# Substitutions in a minibinder against a RelE/ParE family toxin

The surface this binder covers is mostly helical and rich in arginine, with exposed nonpolar side chains and a stretch of loop from near the C-terminus. It belongs to an actinomycete RelE/ParE family toxin of a type II toxin-antitoxin system. All structures and outcomes here come from computation, with no experimental measurement.

Target: MAWDVQMTKEVRKWLRQLSPGDLRRAERRLDQLATNGPELSMPHARQLDKNLYELRFTASNVEQRVTYTFEPERRVITLTQFRKQRQRETRHVQRAREVARDWHRQRAHFEQRGGKDPLDDTTRWRPKP

Starting binder, 63 residues: MILDFDEFIRQYPEFADDLPVLRPVKGRDPASLSADTLTPEELAVFEREYRRYLRMMRRLLAA

Predicted starting complex, target first:
């Protein structure tokens, strides 16, 4: 059973900037996320808050983090990316919380009232069959 | 922004040691690798990986 991983503009832009080797490493971790969903755990993923997680890997000789959240219908939304440069990254985690909250608010608004669907601005990590 | 094949070869190999598909080229000096210096087996590996890279980059650039 595969999970539908979606890239926000921030995550997609960051992926485009990676070297081929680093992109291959990111691909492996994102494919693990797509395969395992909520079962993905340390050392590759860590829960940050209720329904907020970070994907963990090294790229460009720096620890990288991609935050993500789950939706219904086996959907995983990647939200933010940051480089881990300190033992604690409180500012980046707080930003991820805010982005996740805004995402879920916008999705609920769309489902209730219509209008702009935030999913229209994401890109699938892998095409659906 | 999309690398050509020789640039791809030079930047790809040394951190992919957990990829069995690159085993034939493991241990070689990446600076010595090019389309001109690869064996047919090695070339097939890099061509397959380059097509994978191109597919990914096209998706990341398309929006």
């Amino acid at each position: 059973m595969a999970w539908d991983v979606q890239m926000t503009k921030e995550v997609r832009k960051w992926l485009r900037q990676l070297s081929p080797g680093d992109l291959r490493r990111a691909e492996r971790r994102l494919d693990q996320l797509a395969t395992n969903g909520p079962e993905l755990s340390m050392p590759h993923a860590r829960q940050l808050d209720k329904n907020l997680y970070e994907l963990r890997f090294t790229a460009s000789n720096v620890e990288q983090r991609v935050t993500y959240t789950f939706e219904p219908e086996r959907r995983v939304i990647t939200l933010t990316q940051f480089r881990k440069q300190r033992q604690r990254e409180t500012r980046h985690v707080q930003r991820a919380r805010e982005v996740a909250r805004d995402w879920h608010r916008q999705r609920a608004h769309f489902e209730q009232r219509g209008g702009k669907d935030p999913l229209d601005d994401t890109t699938r990590w892998r095409p659906k069959p | 922004m999309i690398l050509d094949f020789d640039e791809f070869i030079r930047q790809y190999p040394e951190f992919a040691d957990d990829l069995p598909v690159l085993r034939p080229v493991k241990g070689r000096d990446p600076a010595s690798l090019s389309a001109d210096t690869l064996t047919p087996e090695e070339l097939a590996v890099f061509e397959r990986e380059y097509r994978r890279y191109l597919r990914m980059m096209r998706r990341l650039l398309a929006a």

Substitutions always refer to the binder. Each variant is made from the incumbent, the best design so far, and compared with it.

## Y12Q and L60I

Q: What follows from Y12Q in helix 1 with L60I in helix 2?

A: Predicted affinity falls. Ile60 keeps Leu60's contacts with target Arg12, Leu15, Arg16 and Leu23 but loses Met7, while neither residue at position 12 makes steady contact. Branching nearer the backbone may limit isoleucine's reach, though the two substitutions are not separated. Both are dropped.

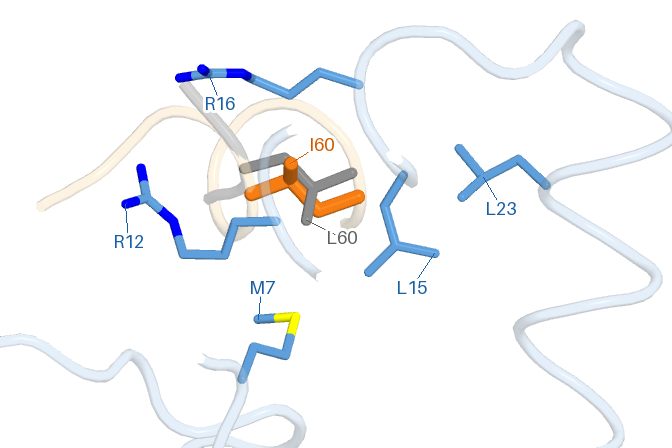
L60I beside target Met7, Arg12, Leu15, Arg16 and Leu23, with the old side chain gray, the new one orange and target residues blue. Here and below, any dashes link polar atoms that lie close in one sampled model; the text goes by what most predictions agree on, which may be fewer bonds.

## R59L

Q: How does R59L in helix 2 fare?

A: Predicted affinity is essentially unchanged. Arg59 hydrogen-bonds to the backbone of target Trp125 but sits near the like-charged Arg126. Leucine trades both for packing against Thr123 and Trp125, apparently an even exchange. The incumbent stays.

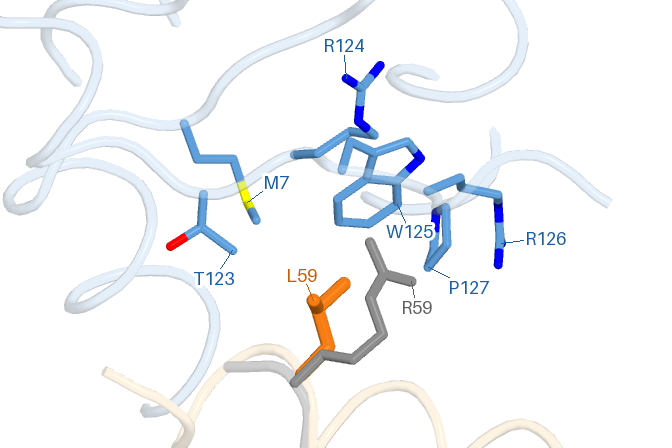
R59L beside target Met7 and the loop from Thr123 to Pro127.

## M57V

Q: What does M57V in helix 2 do?

A: It is expected to reduce affinity sharply. Met57 rests against target Leu23, whereas the variant cannot be placed reliably. Valine is shorter and less suited to helices, either of which could matter. Met57 stays.

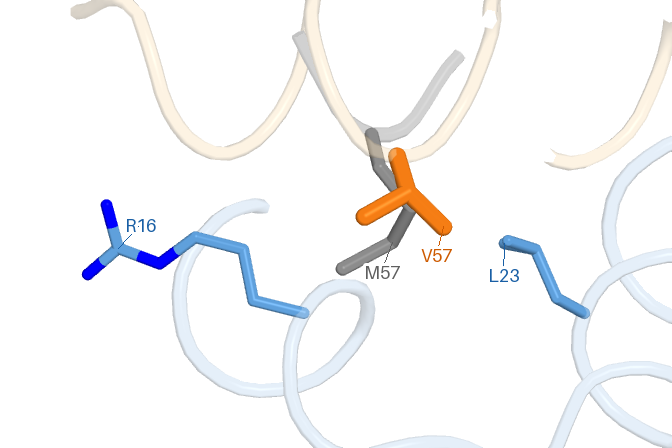
M57V near target Arg16 and Leu23.

## L19H and M56Y

Q: What happens with L19H in a loop and M56Y in helix 2?

A: Predicted affinity is lower. Originally, Leu19 touches target Arg24, and Met56 lies against Leu23, Glu27 and Trp125. The variant's binding position is uncertain, so crowding by tyrosine is only a possibility. Neither substitution is kept.

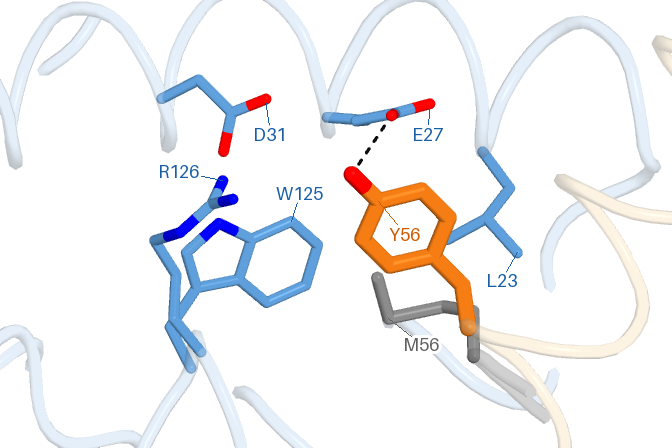
M56Y near target Leu23, Glu27 and Trp125.

## M56I and A63D

Q: What comes of M56I with A63D at the C-terminus?

A: Predicted affinity rises. Ile56 preserves packing against target Leu23, Glu27 and Trp125. Where Ala63 only grazes target Arg12, Asp63 forms a salt bridge, and binder Glu14 gains another with Arg25. Acids suit this basic surface, but credit belongs to the pair, which enters the incumbent.

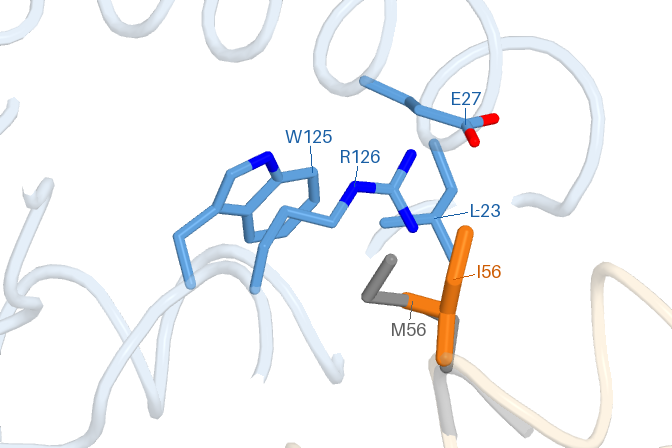
M56I among target Leu23, Glu27, Trp125 and Arg126.

## G27R

Q: What is the effect of G27R in a binder loop?

A: It is computed to be unfavorable. Neither residue contacts the target steadily, yet the bridge from binder Glu14 to target Arg25 and the hydrogen bond from binder Arg59 to Trp125 disappear. Altered loop shape or added positive charge might act indirectly. Gly27 stays.

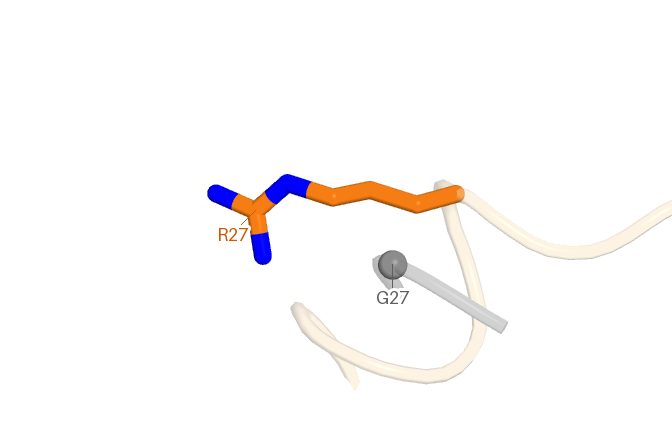
G27R, with no target residue close enough to draw.

## I56W and M57D

Q: How do I56W and M57D fare together in helix 2?

A: Predicted affinity falls steeply. In the incumbent, both positions cover target Leu23, with Met57 also reaching Arg16. The variant has no dependable pose. A bulky ring and a charge may both fit this nonpolar patch poorly, and the pair is discarded.

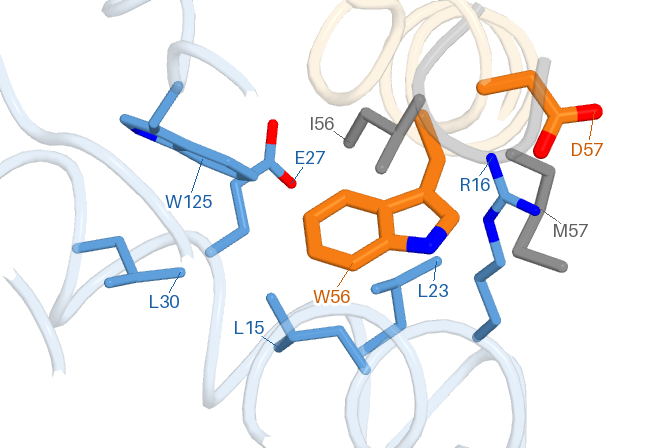
I56W and M57D near target Leu15, Arg16, Leu23, Glu27 and Trp125.

## R59L with Ile56 and Asp63 present

Q: What does R59L do in this background?

A: Predicted affinity holds about level. Leu59 packs against target Thr123 and Trp125, giving up arginine's hydrogen bond, its Pro127 contact and its proximity to Arg126. Gains and losses seem to cancel, and Arg59 remains.

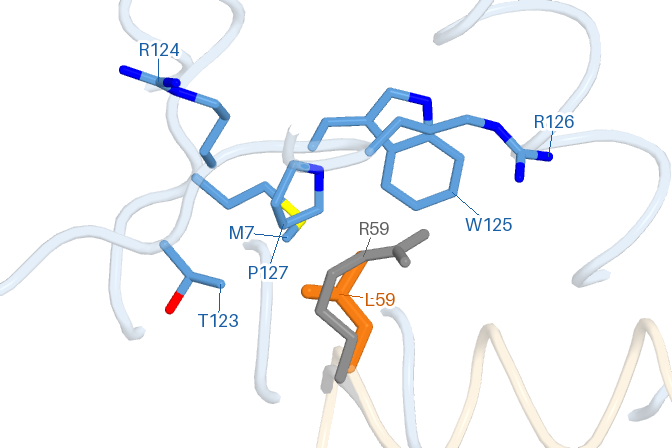
R59L beside target Thr123, Trp125, Arg126 and Pro127.

## L19D

Q: Does the loop substitution L19D change the prediction?

A: Predicted affinity hardly moves. Leu19 has no steady target contact in this incumbent, and aspartate makes none either. An extra acid seems to offer little without a partner, and it is not adopted.

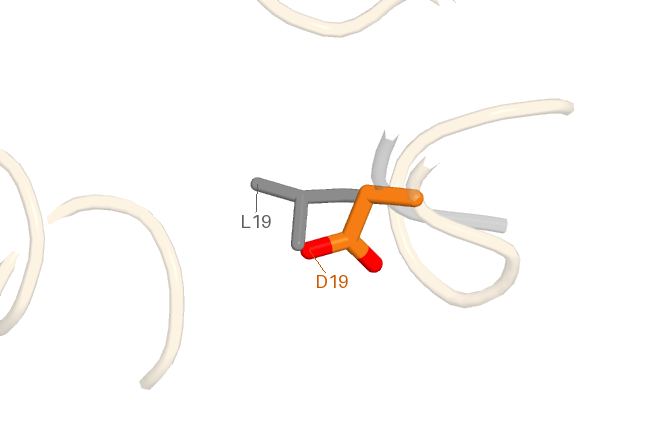
L19D, with no target residue close enough to draw.

## E49D and L61W

Q: What results from E49D with L61W, both in helix 2?

A: Predicted affinity is much lower. In the incumbent, Glu49 forms a salt bridge with target Arg24, and Leu61 just brushes Arg16. Aspartate may be too short, or tryptophan too large, but the variant's placement is too uncertain to tell. Both are dropped.

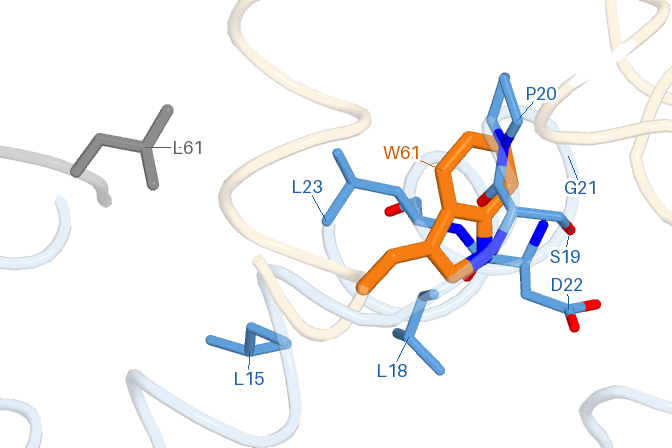
L61W, laid onto the earlier design's pose, near target Leu15, Ser19, Pro20 and Leu23.

## L3I and R52L

Q: What about L3I near the N-terminus with R52L in helix 2?

A: The pair is expected to reduce affinity greatly. Leu3 lies against target Pro20, and Arg52 against Glu27, close to Arg24. No trustworthy pose emerges for the variant. Losing a positive charge beside Glu27 might outweigh relief from repulsion, though L3I could also contribute. The incumbent stands.

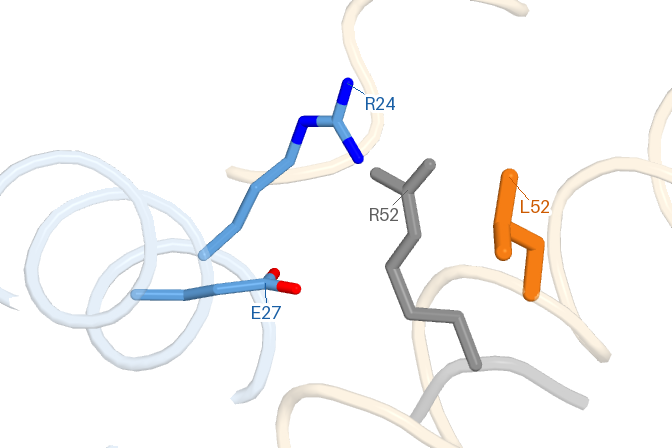
R52L, laid onto the earlier design's pose, near target Arg24 and Glu27.

## E49K

Q: How does the charge reversal E49K in helix 2 fare?

A: It is computed to be strongly unfavorable. Glu49 pairs with target Arg24, and with lysine the complex cannot be modelled confidently. Replacing attraction with repulsion is the likely cause. Glu49 stays.

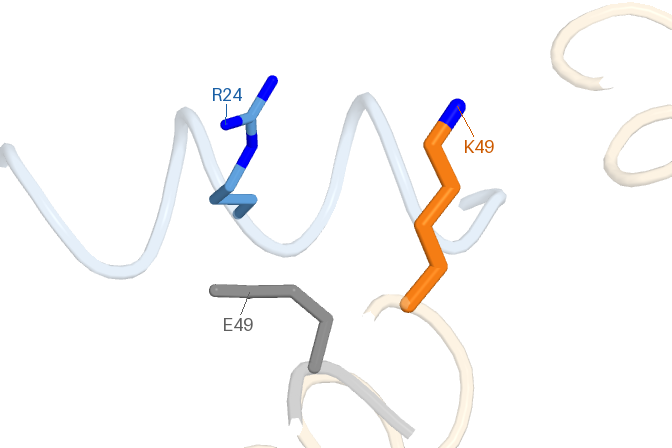
E49K near target Arg24.

## Y12A

Q: What does trimming a helix 1 side chain with Y12A do?

A: Predicted affinity stays much the same. Tyr12 now packs against target Pro20 and Gly21. Alanine loses this, and binder Glu14 loses its bridge to Arg25, suggesting that neither interaction is essential. The incumbent is retained.

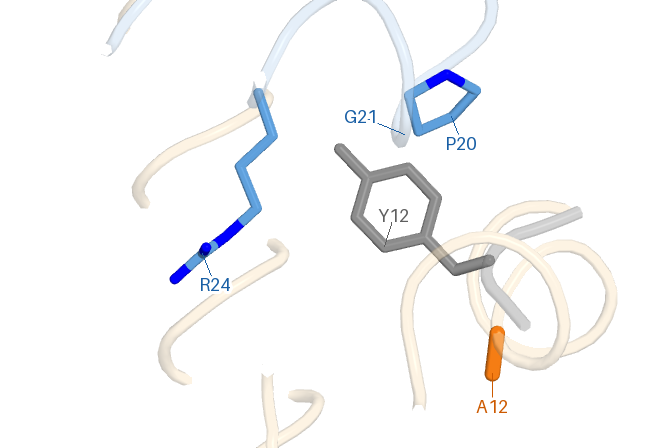
Y12A near target Pro20, Gly21 and Arg24.

## Y12W

Q: What does the larger ring of Y12W do?

A: Predicted affinity is about equal to the incumbent's. Tryptophan makes no steady contact, and the same interactions vanish as with alanine. Size seems to matter little here, and Tyr12 stays.

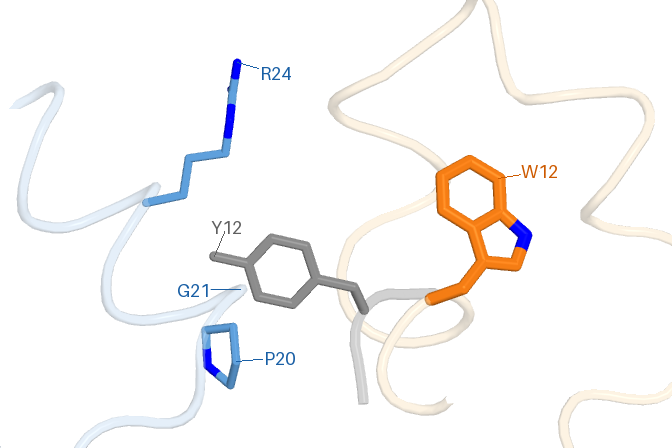
Y12W near target Pro20, Gly21 and Arg24.

## F15S

Q: What is the outcome of F15S in helix 1?

A: It is expected to enhance affinity. Phe15 has no steady target contact, but serine hydrogen-bonds to the backbone of target Gly21 and, through its own backbone, to Arg25. Binder Asp17 replaces Glu14 as Arg25's salt-bridge partner. A small polar residue may let this edge settle against the target. Ser15 is carried forward.

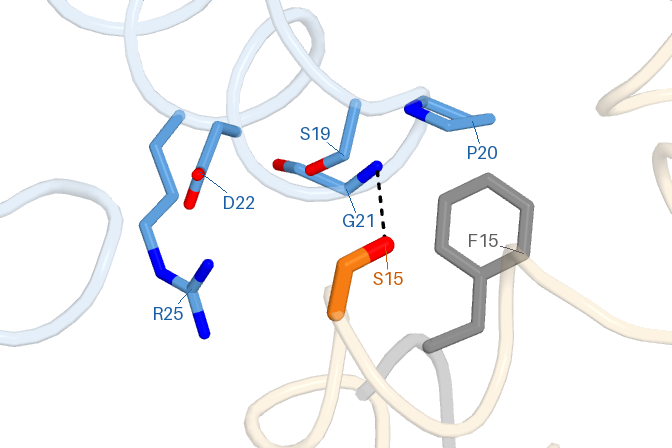
F15S near target Gly21, Asp22 and Arg25, with the old binder laid onto the new pose.

## P13A and R59L

Q: How does P13A in helix 1 fare together with R59L?

A: Predicted affinity is higher. Arg59 hydrogen-bonds to the backbone of target Arg124 and touches Pro127, whereas Leu59 packs against Met7, Thr123, Trp125 and Pro127. Position 13 makes no steady contact either way, but binder Ser15 shifts its side-chain hydrogen bond from Gly21 to Arg25. R59L alone is neutral in earlier backgrounds, so the gain may depend on Ala13 or Ser15. Both substitutions are kept.

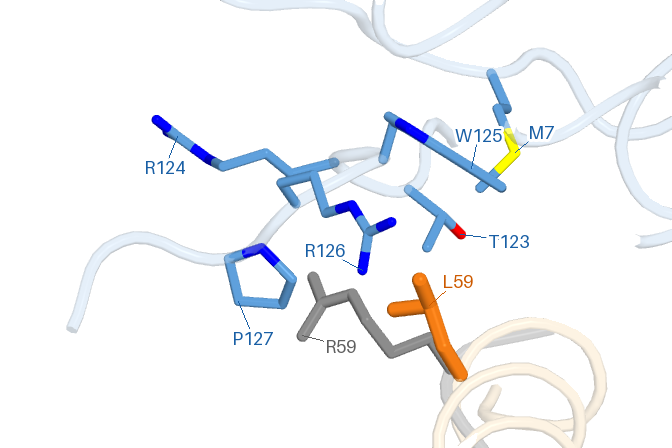
R59L beside target Met7, Thr123, Arg124, Trp125 and Pro127.

## I56F and L60W

Q: What happens with I56F and L60W in helix 2?

A: Predicted affinity falls markedly. Phe56 gains target Leu15 but loses Glu27, while Trp60 gains Thr123 and Trp125 but loses Arg16 and the backbone hydrogen bond to it. Binder Met57 also leaves Leu23, and Leu59 leaves Thr123. The rings may displace their neighbors, and neither is kept.

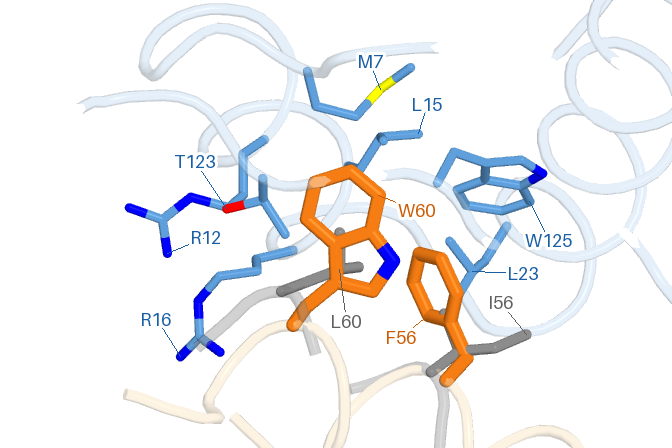
I56F and L60W among target Met7, Arg12, Leu15, Leu23, Thr123 and Trp125.

## The resulting design

The best design carries P13A, F15S, M56I, R59L and A63D. Its predicted affinity is far higher than the starting binder's, and its interface is modelled with confidence.

Final binder: MILDFDEFIRQYAESADDLPVLRPVKGRDPASLSADTLTPEELAVFEREYRRYLRIMRLLLAD

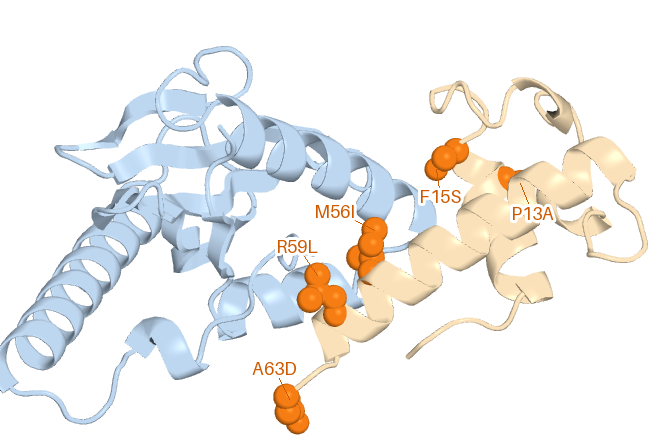
The final complex, with the target pale blue, the binder pale orange and side chains that differ from the start as orange spheres.

## What this target wants

The predictions favor flexible or moderately sized nonpolar side chains on binder helix 2. Ile56, Met57, Leu59 and Leu60 cover target Met7, Leu15, Leu23 and Trp125, while binder Leu3, Phe8 and Gln11 surround Pro20. Position 59 also accepts arginine, and position 12 tolerates alanine or tryptophan.

Around this core, the predictions favor polar partners for the target's charges: Asp63 for Arg12, small Ser15 and acidic Asp18 for Arg25, and Arg52 for Glu27. Glu49 is worth keeping, although its bridge to Arg24 is absent from the final model.

The clearest things to avoid are valine at binder position 57, lysine at 49 and arginine at 27, each computed to be unfavorable alone. Aromatic rings at 56, 60 and 61 also warrant caution, though they appear only in paired substitutions.